Biochemist: The target is a bacterial DUF2795 domain-containing protein, possibly just one domain of it, and the binder is a nanobody.

Target sequence: MSDELLDQAMLFEVVENQLADNYPKQVTETLMRLRMTGHSREEAIELIACALAPEMIDVIEHQQSFNLDRYAGHLAQLPETPWLTDEE

Starting nanobody: QVQLQESGGGLVQAGGSLRLSCAASGSLSSINIMGWYRQAPGKQRELVAAILSGGTTKYANSVKGRFTISRDNAANTVYLQMNSLKPEDTAVYYCNVQPLVGSKEGDGYWGQGTQVTVSS

Modelled complex:
Amino acid sequence: MSDELLDQAMLFEVVENQLADNYPKQVTETLMRLRMTGHSREEAIELIACALAPEMIDVIEHQQSFNLDRYAGHLAQLPETPWLTDEE
Amino acid sequence: QVQLQESGGGLVQAGGSLRLSCAASGSLSSINIMGWYRQAPGKQRELVAAILSGGTTKYANSVKGRFTISRDNAANTVYLQMNSLKPEDTAVYYCNVQPLVGSKEGDGYWGQGTQVTVSS
Repeated sequence: MSDELLDQAMLFEVVENQLADNYPKQVTETLMRLRMTGHSREEAIELIACALAPEMIDVIEHQQSFNLDRYAGHLAQLPETPWLTDEE
Repeated sequence: QVQLQESGGGLVQAGGSLRLSCAASGSLSSINIMGWYRQAPGKQRELVAAILSGGTTKYANSVKGRFTISRDNAANTVYLQMNSLKPEDTAVYYCNVQPLVGSKEGDGYWGQGTQVTVSS
């Protein structure tokens, strides 16, 4: 688990860079939506990082390309994270 | 398109050091991750180290404390300082640059690889 998952610091840096560049636009839009529906900025960033994680794992661990459509689809589902269903 | 030029590999005795460099030229998204991967004969290519533009790093457990990744954002160049080298570090080392914002081409960029051989 620990060695296969990205450090939160890497995920947070990428999310903050995406927000700073205002690209992909879905990241800023999702942050605004989560804030307007009661999440703190910190909680919203954590949720967005959950949507980013599969892409970063694919890029870093599996040597695959970043998939913006999948990322955007996950962002639209937040705060629900059905792609992270490993509790069983 | 992005082109990668790797340098710094070679033959070294155990305990020695090498420094790898990889310069990226061409148009590259400002949000990217640069890294080094290696492949020994008969093994899968594995992550060695990766670094984001802001300096956050990830290392394979096998190289922590011995290898240091760094980057020069102005030159779009990534470095790997390899100290205390062991025969187990023998592999072809590949530079990789990945856009993190989606690319129409979809793929990252890979160097041709540079051989690092550590003799005992």

What is the site like?

Structural biologist: It is mostly helical, with flanking loops, and mixes hydrophobic target residues such as Met10, Met56, Val59 and Ile60 with polar ones such as Glu13, Asn17 and Asp21. All structures and outcomes here are computed predictions, plausible but unconfirmed by measurement. Numbering runs sequentially along each chain, without an antibody scheme.

Biochemist: What does Lys58Gly/Gln98Arg do to the starting nanobody, our first reference?

Structural biologist: Lys58 in CDR2 rests against the target's Leu6, Met10 and Ile60, and Gln98 in CDR3 against its Val59. The design is predicted to bind far worse and has no reliable placement. Stripping away the lysine's long side chain may uncover hydrophobic surface, though arginine could also contribute.

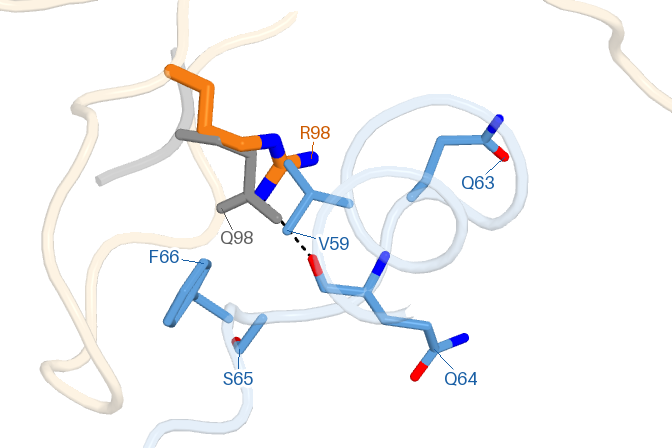
Gln98Arg near target Val59 and Gln63 to Phe66, with the old side chain gray, the new one orange and target residues blue. These views use one predicted model apiece and draw its polar contacts as dashes; only those that persist from model to model count as bonds in the text.

Biochemist: And Leu52Ala/Lys58Leu?

Structural biologist: Leu52 in CDR2 covers target Met10, Glu13 and Val14, sharing Met10 with Lys58. Predicted binding is far worse, again without a trustworthy pose. Alanine is probably too short to cover that helix, and leucine lacks lysine's reach and charge.

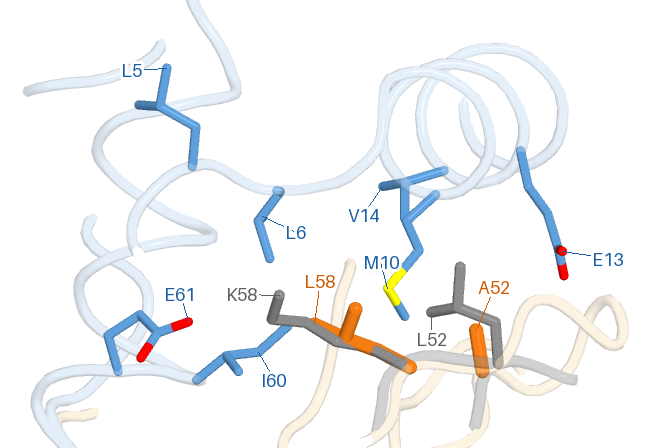
Leu52Ala/Lys58Leu laid onto the earlier pose, near target Leu6, Met10, Val14 and Ile60.

Biochemist: What about Ser53Tyr/Thr56Phe, also in CDR2?

Structural biologist: Ser53 grazes target Glu13 and Asn17. Thr56 touches target Ala9 and Met10 and hydrogen-bonds to Glu13 through both backbone and side chain. This pair is predicted to bind far worse. No dependable pose emerges, but phenylalanine has no hydroxyl for Glu13, and two rings may crowd the loop.

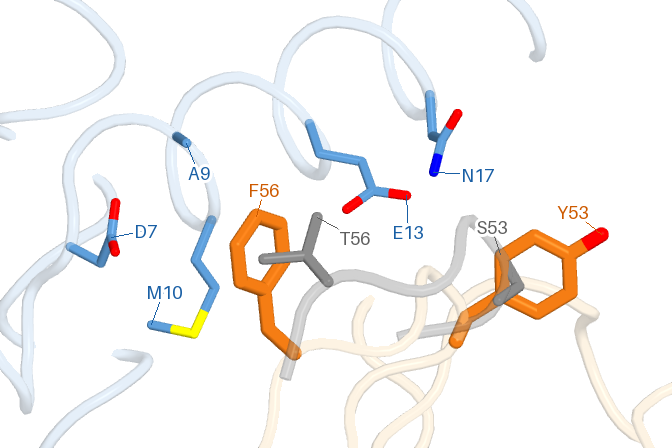
Ser53Tyr/Thr56Phe beside target Ala9, Met10, Glu13 and Asn17.

Biochemist: How does Val101Thr/Gly106Tyr in CDR3 fare?

Structural biologist: Val101 lies against target Tyr23 and Pro24, while Gly106's backbone bonds to target Ser65. The design is predicted to bind better and becomes the reference. Thr101 makes a backbone hydrogen bond to Tyr23, Tyr106 leans on target Gln63 and Gln64, and binder Ser103 gains backbone bonds to target Ser65 and Phe66. A better-seated CDR3 may outweigh losses elsewhere, including binder Ser30's bond to target Asp21.

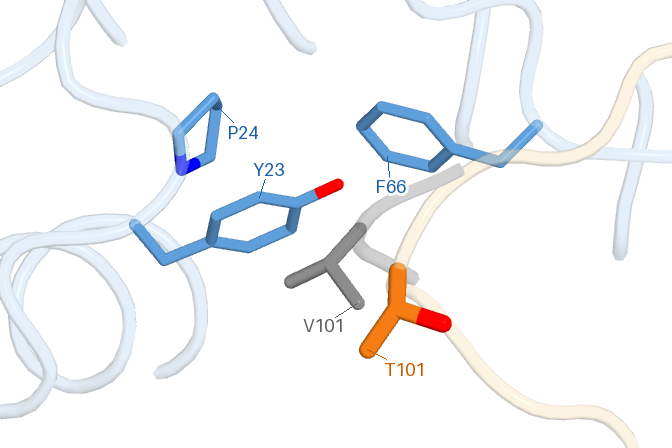
Val101Thr with target Tyr23, Pro24 and Phe66.

Biochemist: What happens with Ala50Phe/Gly54Lys?

Structural biologist: In CDR2, Ala50 just reaches target Met10, and Gly54's backbone bonds to target Glu13. The prediction is much worse binding. Phe50 meets target Met10 and Ile60, Lys54 touches Asn17 instead of bonding to Glu13, and the pose shifts. The ring may act as a wedge, since binder Leu47 leaves Ile60.

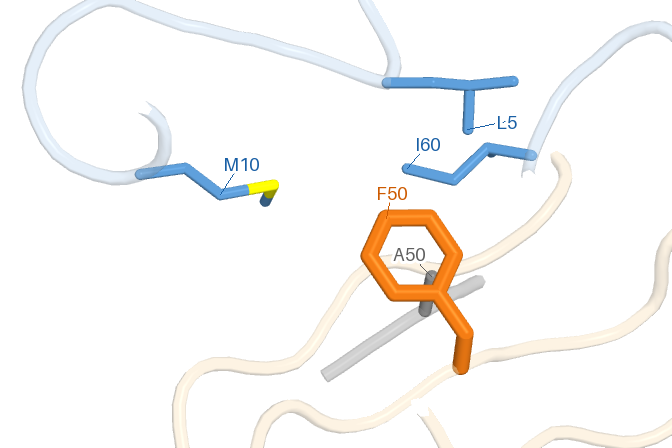
Ala50Phe among target Leu5, Met10 and Ile60.

Biochemist: And Gly54Asp/Leu100Val?

Structural biologist: Gly54 has that bond to Glu13, and Leu100 in CDR3 sits on target Met56 and Val59. This design is predicted to bind far worse, with no convincing placement. Aspartate may repel Glu13 or strain the turn, while valine may fall short of the hydrophobic patch.

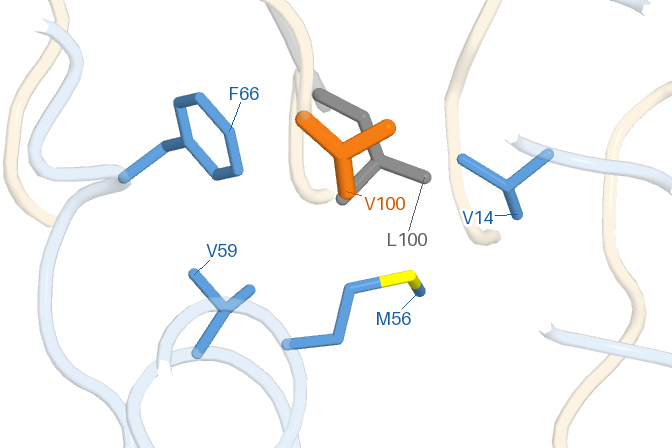
Leu100Val facing target Val14, Met56, Val59 and Phe66.

Biochemist: What of Thr56Ser/Thr57Ala?

Structural biologist: Thr56 contacts target Ala9 and Met10 and bonds to Glu13, whereas Thr57 only brushes Met10. Predicted to bind better, this becomes the reference. Ser56 keeps the Glu13 bonds and the Met10 contact, and Ala57 remains peripheral. The contacts do not explain the gain.

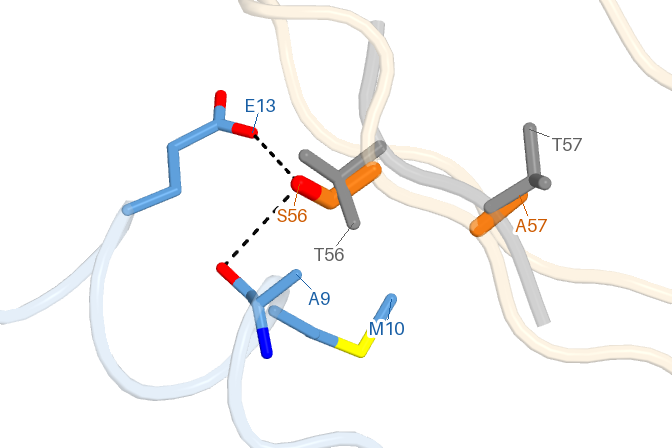
Thr56Ser/Thr57Ala beside target Ala9, Met10 and Glu13.

Biochemist: How about Ile31Leu/Gln98Arg?

Structural biologist: Ile31 in CDR1 lies along target Asn17, Gln18 and Asp21. Gln98 touches target Val59 and here bonds to the backbone of Gln64. The pair is predicted to bind worse. Leu31 retains only Asn17. Arg98 adds contacts with target Gln63 and Gln64, but binder Tyr106 leaves Gln63 and binder Ser103 loses its bonds, so arginine may displace its neighbours.

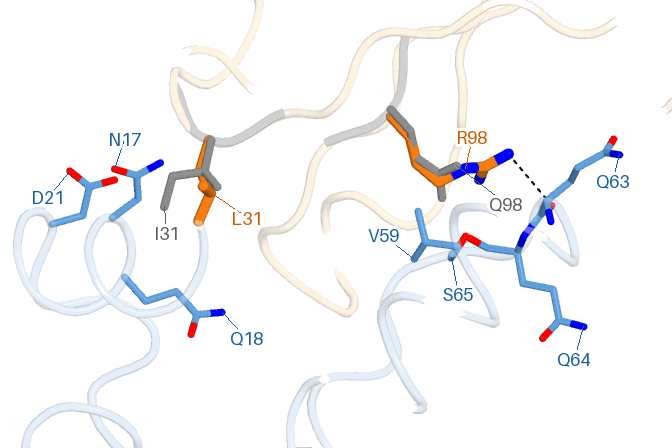
Ile31Leu/Gln98Arg with target Asn17, Asp21, Val59, Gln63 and Gln64.

Biochemist: And Ile31Leu/Ser53Arg?

Structural biologist: Ile31 starts with those same contacts, and Ser53 skims target Glu13 and Asn17. This combination is predicted to bind better and is carried forward as the reference. Leu31 makes only glancing contacts, while Arg53 lies on Asn17 and forms a salt bridge with target Asp21. A positive charge suits this acidic helix and is the likely explanation, although the arginine is never tried alone.

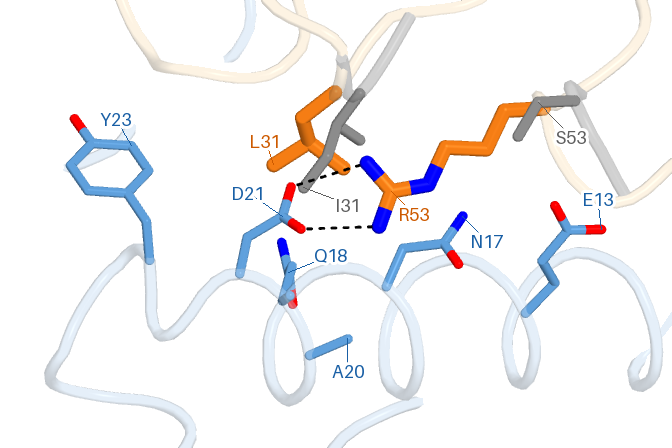
Ile31Leu/Ser53Arg near target Glu13, Asn17, Gln18 and Asp21.

Biochemist: What does Gly54Pro/Ser103Ala do?

Structural biologist: Both old residues bond through their backbones, Gly54 to target Glu13 and Ser103 to target Ser65 and Phe66. Binding is predicted to be far worse. Pro54 has no lasting contact, Ala103 hardly reaches Phe66, and binder Arg53 loses its salt bridge. Proline has no backbone hydrogen to donate and may distort the CDR2 turn.

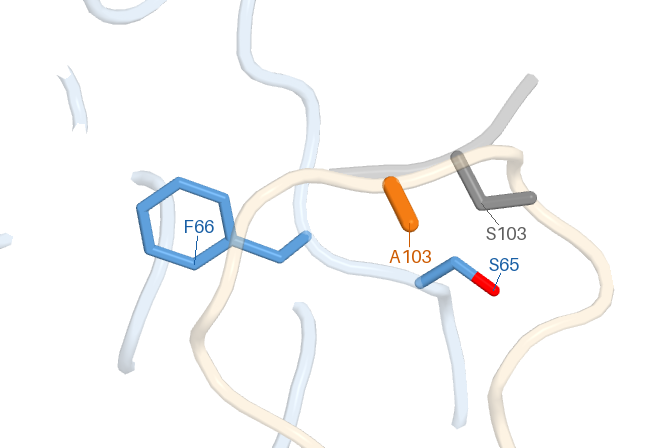
Ser103Ala beside target Ser65 and Phe66.

Biochemist: What about Ser56Thr/Tyr106Gly, which restores two starting residues?

Structural biologist: Ser56 engages target Met10 and Glu13, and Tyr106 rests on target Gln63 and Gln64. The design is predicted to bind about as well, so the reference stays. Thr56 keeps the Glu13 bonds and adds target Ala9, Gly106 has no stable contact, and binder Ser103's bonds disappear. Those bonds and the tyrosine may be dispensable, unless the edits offset each other.

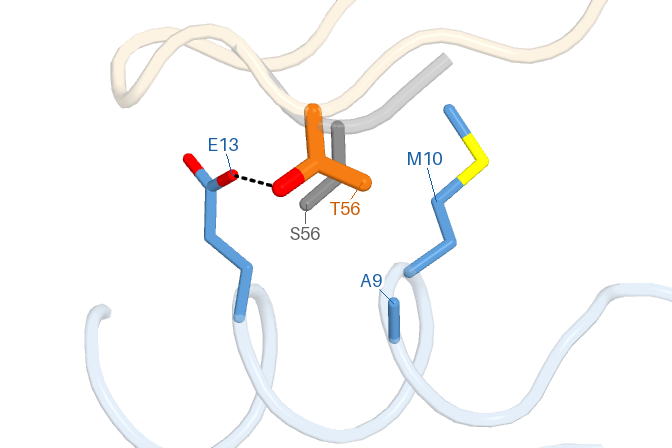
Ser56Thr with target Ala9, Met10 and Glu13.

Biochemist: And Gly55Gln/Leu100Arg?

Structural biologist: Gly55 in CDR2 grazes target Glu13, and Leu100 nestles against target Met56, Val59 and Phe66. Much worse binding is predicted. Gln55 remains marginal, while Arg100 leaves the patch for target Tyr23, which binder Thr101 no longer holds. A charged group probably suits that hydrophobic surface poorly.

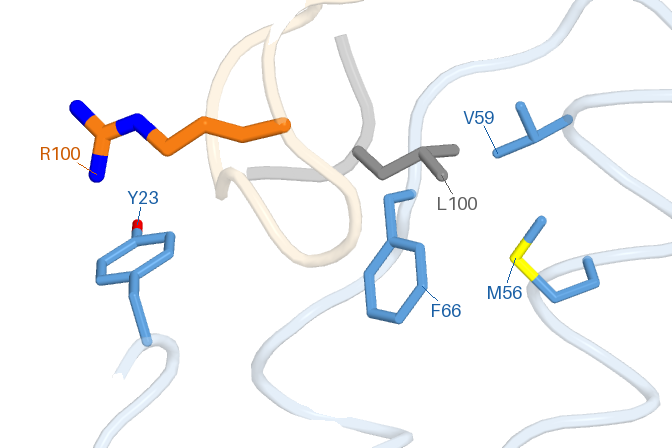
Leu100Arg among target Tyr23, Met56, Val59 and Phe66.

Biochemist: How does Gln98Asn/Leu100Thr compare?

Structural biologist: Gln98 touches target Val59, part of the patch under Leu100. This one is predicted to bind worse than the reference. Asn98 keeps Val59, but Thr100 covers only Met56 of that patch, and binder Arg53's salt bridge goes. A backbone bond from Thr100 to target Gln18 may partly compensate for the lost packing.

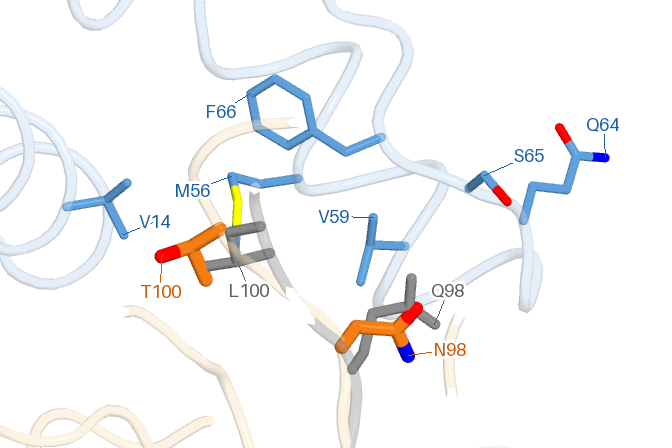
Gln98Asn/Leu100Thr near target Met56, Val59, Gln64 and Phe66.

Biochemist: What happens with Leu100Tyr/Ser103Phe?

Structural biologist: Leu100 fills that patch, and Ser103 bonds to target Ser65 and Phe66. The result is predicted to bind far worse. Tyr100 finds no steady partner, and Phe103 trades the backbone bonds for contact with target Tyr23. Tyrosine may be too bulky for the space leucine occupies.

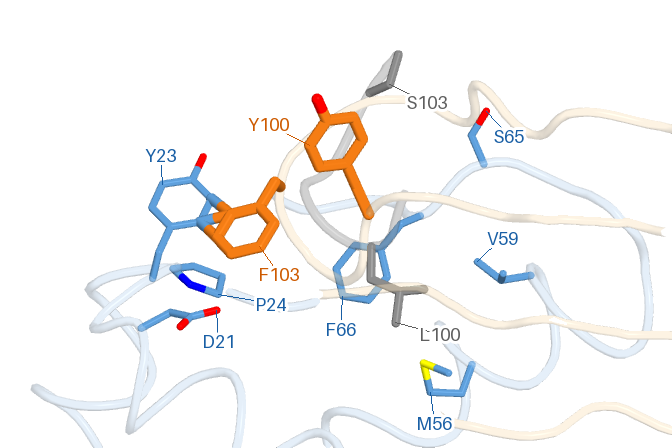
Leu100Tyr/Ser103Phe with target Tyr23, Met56, Val59, Ser65 and Phe66.

Biochemist: And Ser30Leu/Ile33Arg in CDR1?

Structural biologist: Ser30 brushes target Asp21, and Ile33 presses on target Ile60. Predicted binding is far worse. The nanobody adopts a different pose, with Leu30 on target Leu84 and Arg33 bonded to the backbone of target Leu5. The original interface probably cannot accommodate a long, charged side chain beside Ile60.

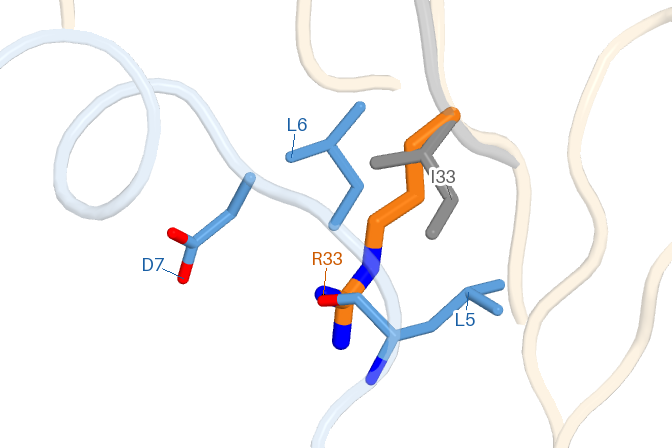
Ile33Arg near target Leu5, Leu6 and Asp7, with the old binder laid onto the new pose.

Biochemist: What of Ile33Val/Ala50Met?

Structural biologist: Ile33 has that Ile60 contact, and Ala50 sits at the edge of target Met10. Together the edits give a design predicted to bind much worse. Val33 merely skims target Met56, while Met50 contacts Met10 and Ile60. Binder Leu47 loses Ile60, as it does with Phe50, suggesting that bulk here disrupts existing packing.

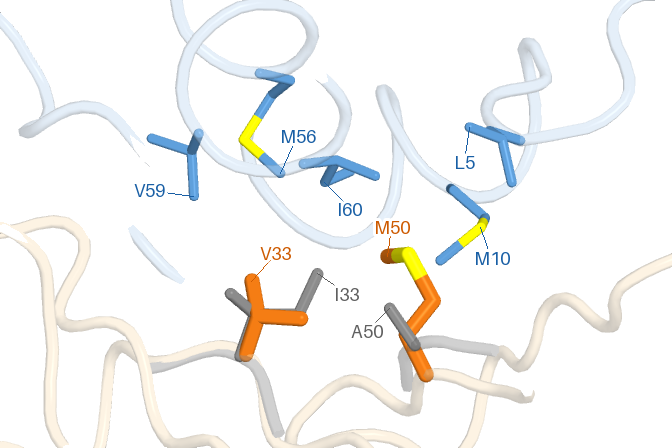
Ile33Val/Ala50Met facing target Met10, Met56, Val59 and Ile60.

Biochemist: How about Thr101Ser/Gly102Ala in CDR3?

Structural biologist: Thr101 touches and bonds to target Tyr23, and Gly102 lightly contacts target Phe66 and Leu68. The design is predicted to bind far worse. Ser101 nearly disengages, Ala102 takes over the Tyr23 bond and meets Leu68, and the bonding to target Ser65 moves further along CDR3. The loop seems to rearrange, though the contacts hardly explain so large a loss.

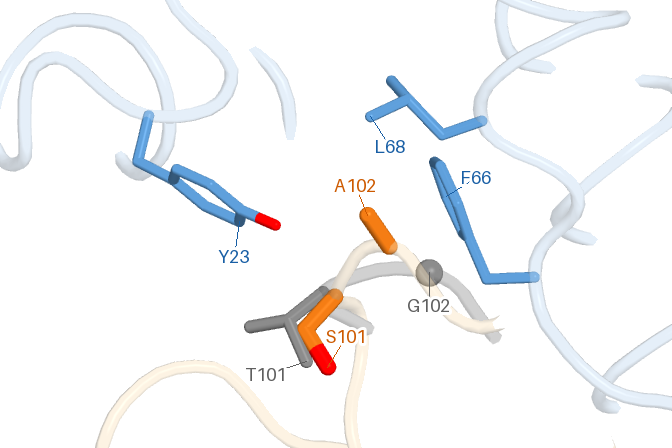
Thr101Ser/Gly102Ala beside target Tyr23, Phe66 and Leu68.

Biochemist: And Ile33Leu/Gly54Leu?

Structural biologist: Ile33 meets target Ile60, and Gly54 bonds to target Glu13. Far worse binding is the prediction. Both contacts survive, and Leu54 also lies against Glu13, but binder Arg53 loses target Asn17 and Asp21. Glycine may allow a turn shape that other residues cannot comfortably adopt.

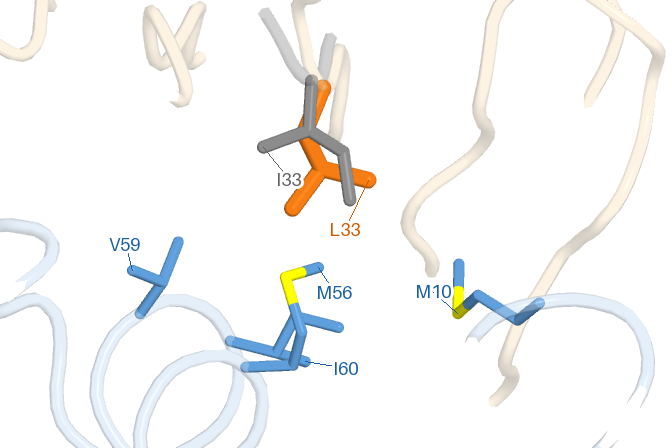
Ile33Leu among target Met10, Met56, Val59 and Ile60.

Biochemist: What does Gly102Pro/Asp107Glu do?

Structural biologist: Both CDR3 residues make faint contacts, Gly102 with target Phe66 and Leu68, Asp107 with target Ser65. This pair is predicted to bind far worse. Pro102 packs against target Tyr23, Pro24, Phe66 and Leu68, yet Glu107 has no steady partner, binder Leu100 loses Phe66, and binder Arg53 loses its salt bridge. A stiffer loop may gain local contact at the expense of the wider fit.

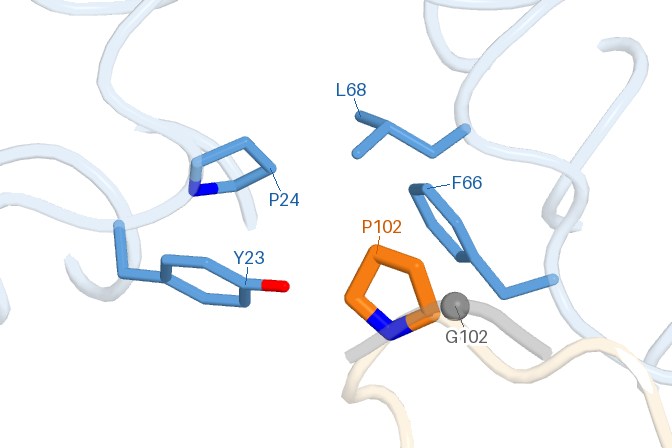
Gly102Pro with target Tyr23, Pro24, Phe66 and Leu68.

Biochemist: Which design comes out best overall?

Structural biologist: The one carrying Ile31Leu/Ser53Arg/Thr56Ser/Thr57Ala/Val101Thr/Gly106Tyr. It is predicted to bind far better than the start, with a confidently modelled interface.

Final sequence: QVQLQESGGGLVQAGGSLRLSCAASGSLSSLNIMGWYRQAPGKQRELVAAILRGGSAKYANSVKGRFTISRDNAANTVYLQMNSLKPEDTAVYYCNVQPLTGSKEYDGYWGQGTQVTVSS

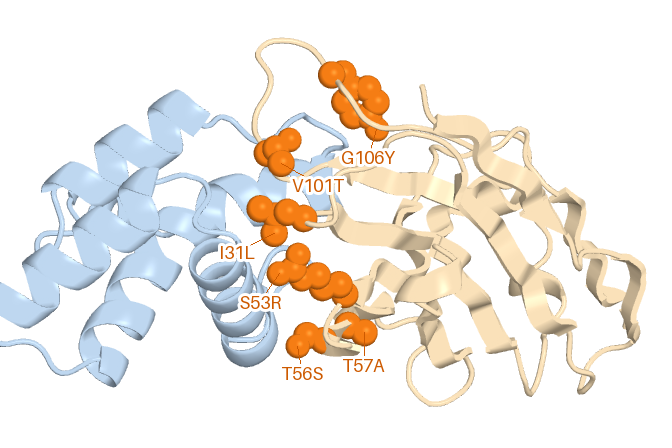
The final complex, with the target pale blue, the binder pale orange and side chains that differ from the start as orange spheres.

Biochemist: So what does this target want from a binder?

Structural biologist: The edits come in pairs, so preferences at single positions are inferences. The predictions favor a closely fitted aliphatic centre: binder Ile33 and Leu47 on target Ile60, Leu52 on target Met10 and Val14, and Leu100 on target Met56, Val59 and Phe66.

Around it, they favor partners for the target's acids. Binder Arg53 pairs with Asp21, while Gly54's backbone and a small hydroxyl residue at 56, serine or threonine, hold Glu13. Binder Lys58 lies across target Leu6 and Met10 and forms a salt bridge with target Glu61. In CDR3, Gln98 meets target Val59 and Thr101 holds target Tyr23, while position 106 looks more tolerant. The framework helps too, with Tyr37 bonded to the backbone of target Ile60 and Trp110 against target Gln63.

The predictions disfavor bulk at binder position 50, replacing Ile33 or Lys58, and shorter, charged or aromatic residues at 100. They also favor keeping glycine at 54 and 102, where added side chains can make new contacts yet seem to disturb the surrounding fit.